# Reading the interface of a minibinder against a bacterial GIY-YIG domain-containing protein

The target, a bacterial GIY-YIG domain-containing protein: MTSKTLNMSGPYAFTRDEIGKQVTSTSAGNYALGYMDKNTFIVCYVGRSDSDVCTRLQSHIGNHPKCNHFKYSYASSAKAAYEKECQNYHDFTPPENSIHPDQPSGNTRRWACPEGCQ

The starting minibinder, 78 residues long: SAREVLESMQDEMRLFARVARQIHRDHRNALISIAKSGGTAGHVINARRRFIRAMAKNEADHEANMRELELELARALQ

Modelled complex:
């Protein structure tokens, strides 16, 4: 079994200015908030944006006092971002996430969680 | 089937609307964060630029997805 990985850019300091410097494209994507234990990034929270991961990261500023670093990656679509968020949620069991990632409500087609839980 | 394609079009319309609501909510929260943490006018201007870009991208993605589904529907009716 290989080690779990986020496959993300970072870690970077979780500040408004650093987010703006690093996350320059307007795109769907995934992110993780956490802190450094020596050279290891400890994941506290995972999430996604279907449209602009930069603005989503900005919206978290001030809400996660233990998380002083972030990682991010762009996704090719909202579906890809959902699937990666599900994988990250199951891989890392982040303590600040309270519920499983949700797909869009009301659809007759459903995006499958890659872990089979939905 | 043509019915399944029509249902996918409804799903795409719902996704478009949901993503638009997320863009508005994230923008509002970013502005609140700027105000609470003593941000600058430059931060507000940049937030507005990102909001405009995100709305435009959502519209472009929606148009592309609907065009693909419209072609699928045409094929299903042959």

The target site is mostly loops, including V23–T26, D50–D52 and P104–R109, joined by strand residue S49 and helical residues such as R16, T55 and R56. All structures and outcomes here are model predictions, untested by experiment. Each step starts from the running best, and only improvements carry forward.

## Along the first helix

Problem: The starting design has no reliably modelled pose on the target. What does R14->M do in the binder's first helix?

Solution: It is predicted to stabilize the complex and becomes the running best. M14 rests against target G106. Glycine leaves its backbone exposed, a surface that probably suits nonpolar methionine better than charged arginine.

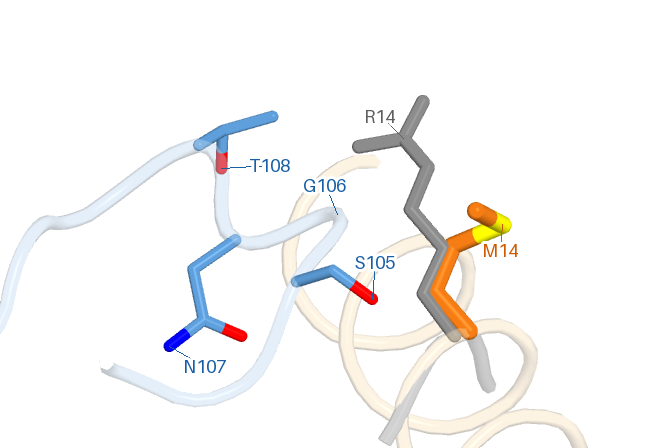
R14->M beside target S105–T108, with the old side chain gray, the new one orange and target residues blue. Here and below, any dashes link polar atoms that lie close in one sampled model; the discussion ignores those that don't recur across predictions.

Problem: Binder D26 lies against target R56 and forms a salt bridge with it. How does D26->W fare?

Solution: It is predicted to destabilize the complex greatly, leaving no dependable pose. Tryptophan can stack on arginine, but here it apparently cannot replace the charge pair.

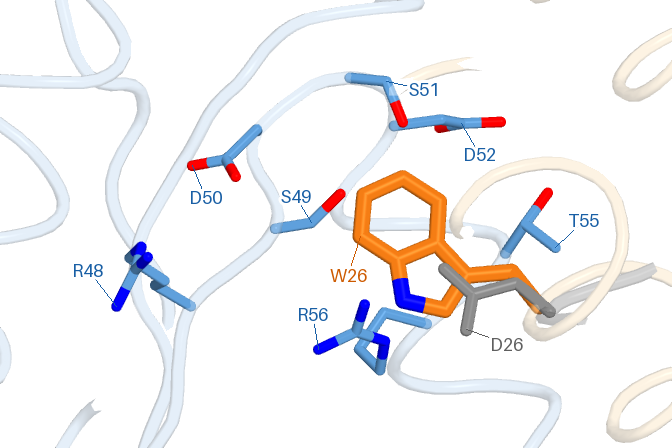
D26->W overlaid on the earlier pose, near target D50, T55 and R56.

Problem: Binder V19 grazes target D50 and S51. What about V19->H?

Solution: The model predicts a less stable complex. H19 sits more fully against D50, so the contacts alone do not explain the loss.

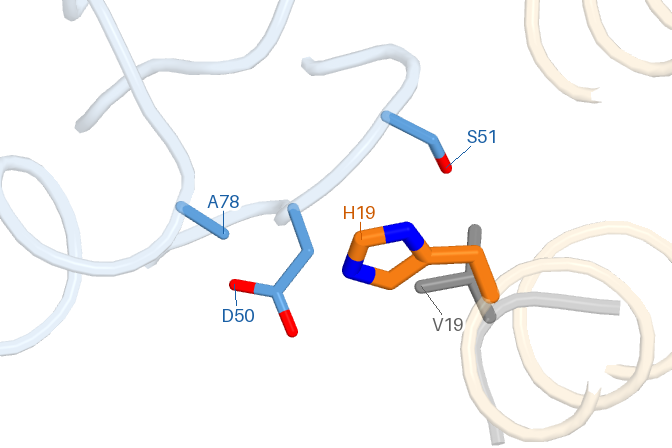
V19->H with target D50, S51 and A78.

Problem: Binder D11 contacts and hydrogen-bonds to target T108, and salt-bridges to R109. What follows from D11->T?

Solution: Destabilization is predicted, and the pose becomes uncertain. Threonine can still hydrogen-bond, so the missing negative charge is the likely cause.

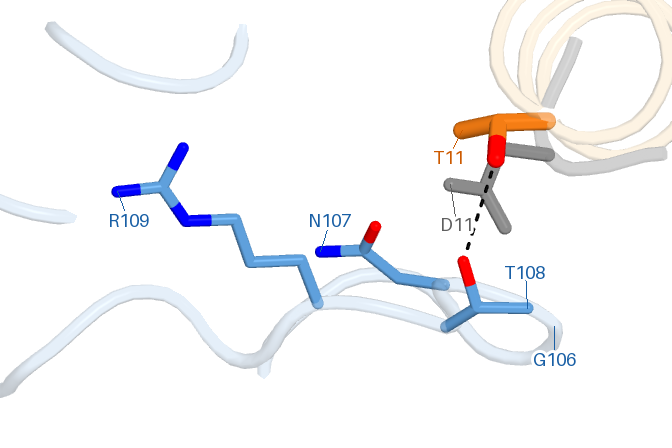
D11->T beside target G106–R109.

Problem: Binder H24 has no lasting target contact, R25 sits near the like-charged target R56, and A30 brushes target T55 and S59. What does H24->P/R25->E/A30->V bring?

Solution: The trio is predicted to destabilize the complex severely, and no clear pose emerges. Proline may disrupt the helix, though no single change can be blamed.

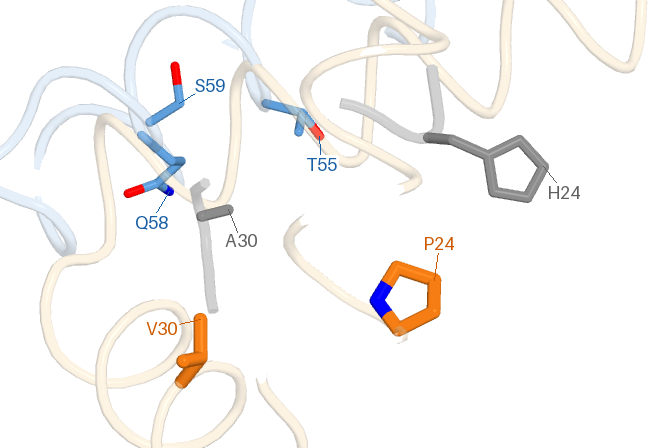
A30->V and H24->P overlaid on the earlier pose, with target T55, Q58 and S59.

## The connecting loop and both helices

Problem: G39, in the binder's loop, lightly touches target R16. Does G39->W matter?

Solution: Predicted stability is about the same, and the running best stays. W39 finds no steady partner on the target, so its bulk seems to go unused.

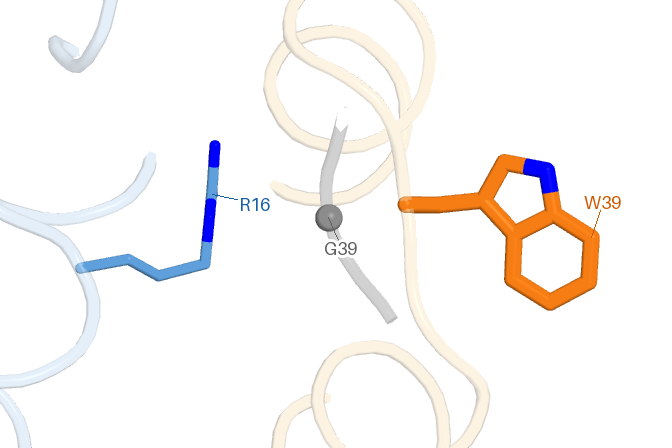
G39->W with target R16.

Problem: Binder R18 salt-bridges to target D50 and lies against P104 and S105, near the like-charged R48. Binder H27 skims target T55, and binder A54 skims target T26 and D52. How does R18->Q/H27->S/A54->K compare?

Solution: It is predicted to destabilize the complex strongly. The binder has no convincing placement; losing the salt bridge may contribute, but the three effects cannot be separated.

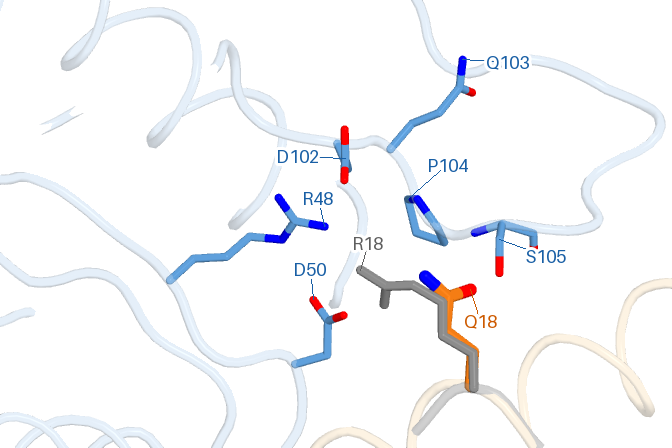
R18->Q overlaid on the earlier pose, near target R48, D50, P104 and S105.

Problem: Binder A30 only just reaches target T55 and S59. What happens with A30->Y?

Solution: This change is predicted to stabilize the complex greatly and joins the running best. Y30 lies against target T55 and Q58, probably covering surface that alanine cannot. Nearby, binder S33 settles against target S59, while target R16 trades contacts with binder I34 and S37 for a hydrogen bond to the G38 backbone.

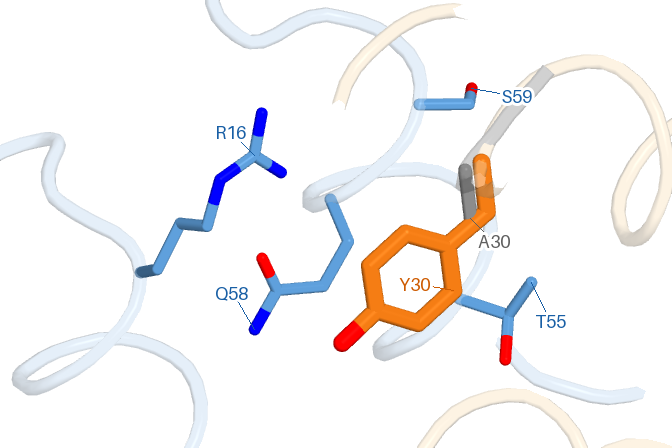
A30->Y with target R16, T55, Q58 and S59.

Problem: Binder R18 now rests on target P104, binder H43 rests on target R16, and binder A54 grazes target T26 and D52. What of R18->N/H43->Q/A54->Q?

Solution: A large destabilization is predicted. Q54 hydrogen-bonds to target S51 and T55, and Q43 still meets R16, but N18 only brushes P104 and G106. Binder Q22 loses its packing against target D50, and binder S33 lets go of target Q58 and S59. These losses plausibly outweigh the new bonds.

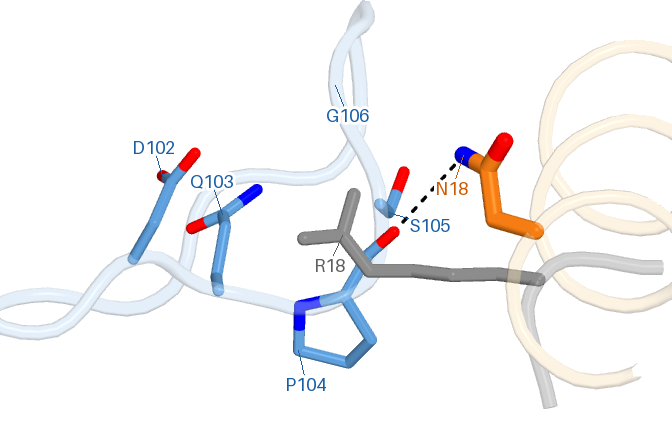
R18->N beside target D102–G106.

Problem: Binder M14 covers target G106, binder Q22 hydrogen-bonds to target D50, and binder S37 skims target R16, I61 and G62. Where does M14->S/Q22->Y/S37->V lead?

Solution: The complex is predicted to be far less stable, with no trustworthy pose. Serine may give up methionine's packing and tyrosine may crowd D50, but neither is tested alone.

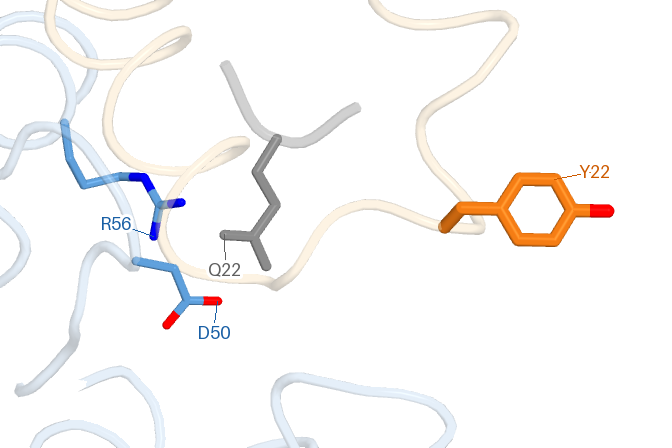
Q22->Y overlaid on the earlier pose, with target D50 and R56.

## The second helix opposite target T26 and D52

Problem: Binder A54 makes glancing contact with target T26 and D52. What does A54->R do?

Solution: It is predicted to destabilize the complex sharply, and the pose is no longer well defined. Despite the nearby aspartate, a long, positive side chain may fit poorly here.

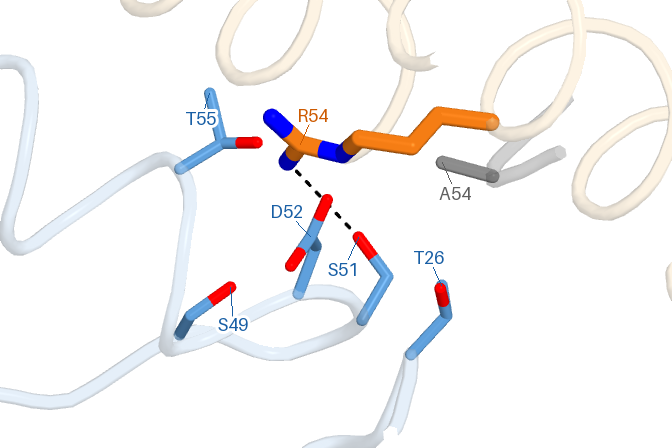
A54->R with target T26, S51, D52 and T55.

Problem: Binder I23 sits against target S51, while binder A54 and K57 both brush target T26. How does I23->Q/A54->R/K57->H fare?

Solution: Again, strong destabilization is predicted, without a reliable pose. A54->R does this by itself, so the step says little about its companions.

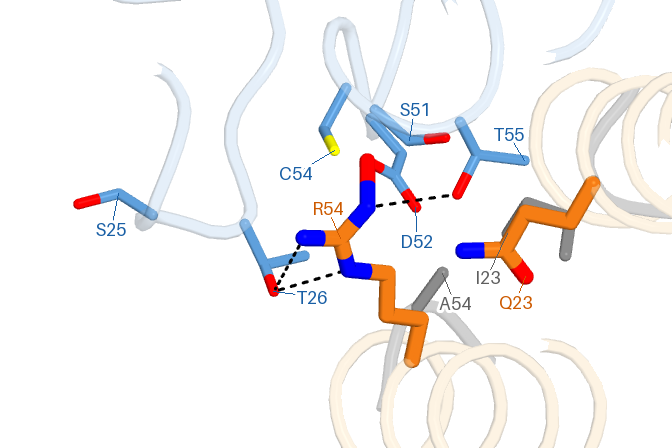
A54->R and I23->Q with target T26, S51, D52 and C54.

## Opposite the target's D50 and P104 loops

Problem: Binder E7 has no steady target partner, binder R18 rests on target P104 near R48, and binder Q22 contacts and hydrogen-bonds to target D50. What comes of E7->L/R18->S/Q22->E?

Solution: Together they are predicted to stabilize the complex, and all three carry forward. E22 hydrogen-bonds to target S49, S51 and the backbone of D50 and S51, and salt-bridges to R56. L7 grazes target T108 and R109, and S18 grazes P104 and S105. Binder S8, D11 and R21 gain hydrogen bonds to target R109, T108 and S105, respectively. This network may outweigh the repulsion between E22 and D50, although the credit belongs to the set.

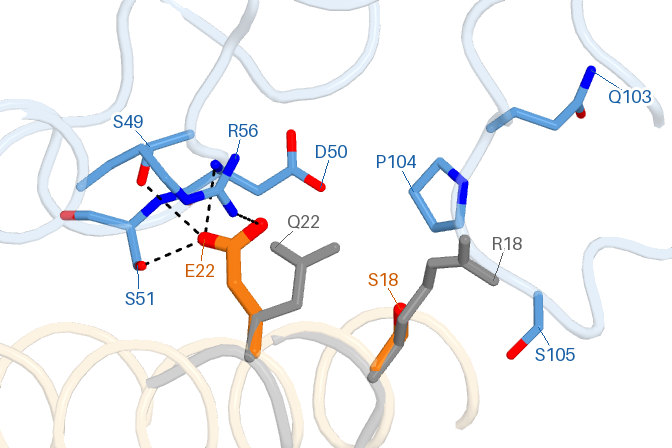
Q22->E and R18->S with target S49–S51, R56, P104 and S105.

## Around the rim

Problem: Binder I34 lightly touches target R16. What does I34->K do?

Solution: It is predicted to destabilize the complex greatly. K34 places a positive charge near R16, and repulsion may shift the binder: its S8 loses the bond to target R109, while its D26 and Y30 lose packing against target R56 and T55.

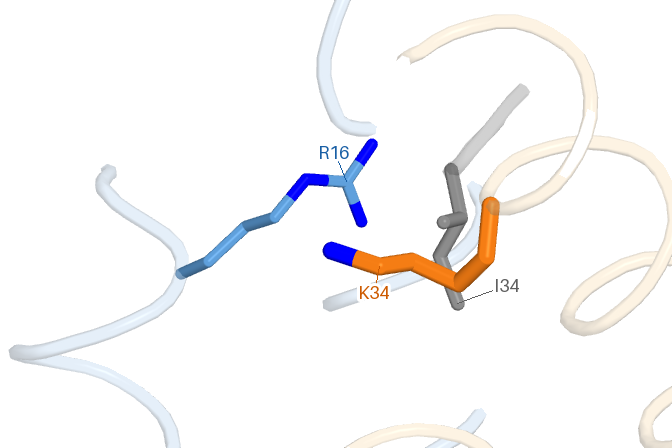
I34->K with target R16.

Problem: Binder S8 hydrogen-bonds to target R109. How does S8->A compare?

Solution: Predicted stability is essentially unchanged, and the running best keeps serine. A8 has no lasting target contact, suggesting that this bond adds little.

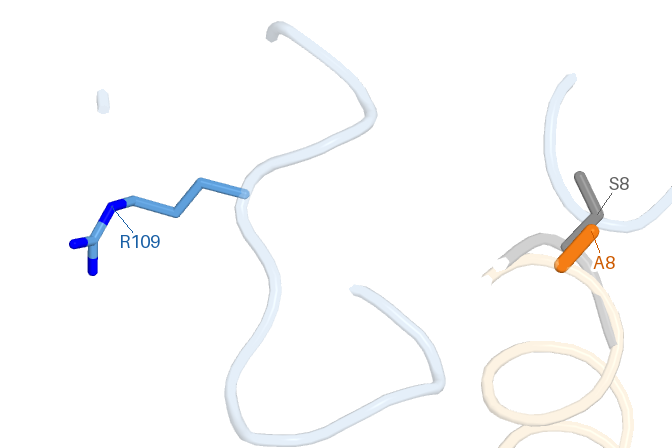
S8->A with target R109.

Problem: Binder A56, in the second helix, makes no steady contact with the target. What about A56->R?

Solution: The change is predicted to be roughly neutral and is not kept. The arginine finds no target partner either, probably because it faces solvent.

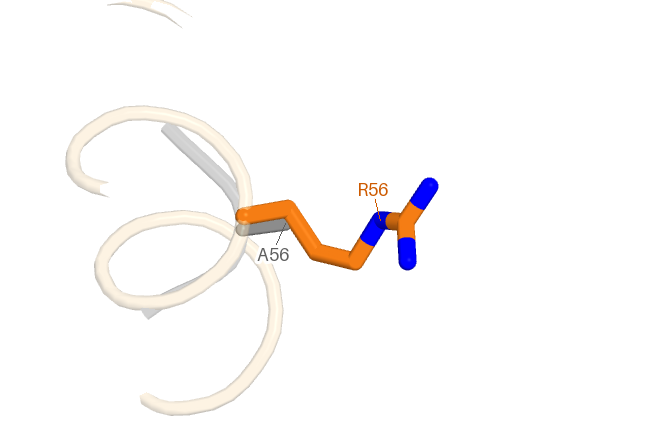
A56->R, with no target residue close enough to draw.

## What this target wants

The overall best carries E7->L/R14->M/R18->S/Q22->E/A30->Y and is predicted to form a far more stable complex than the start, with a well-defined interface.

Its sequence: SAREVLLSMQDEMMLFASVAREIHRDHRNYLISIAKSGGTAGHVINARRRFIRAMAKNEADHEANMRELELELARALQ

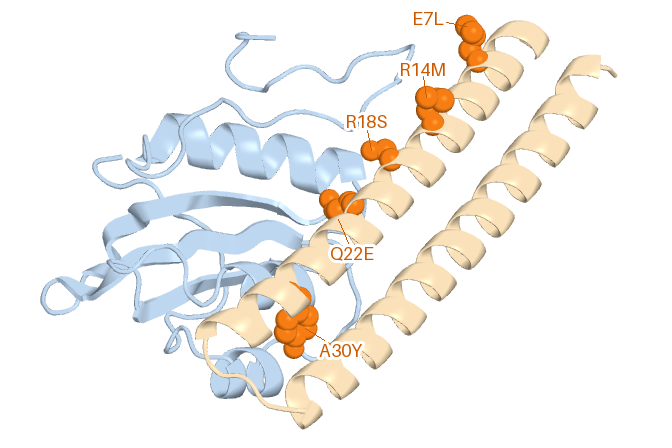
The final complex, with the target pale blue, the binder pale orange and side chains that differ from the start as orange spheres.

The predictions favor a first helix that combines packing with acidic side chains. Methionine at binder position 14 covers target G106, and tyrosine at 30 covers T55 and Q58. Aspartates at 11 and 26 pair with target R109 and R56. Glutamate at 22, supported only in combination, engages target S49–S51 and R56. Binder S33 and R50 add polar contacts around target Q58 and D52, respectively, though neither is varied.

The predictions disfavor removing either aspartate, placing lysine at 34 beside target R16, and putting histidine at 19 or arginine at 54, where compact valine and alanine do better. Proline within the first helix is also suspect, though it is never tried alone.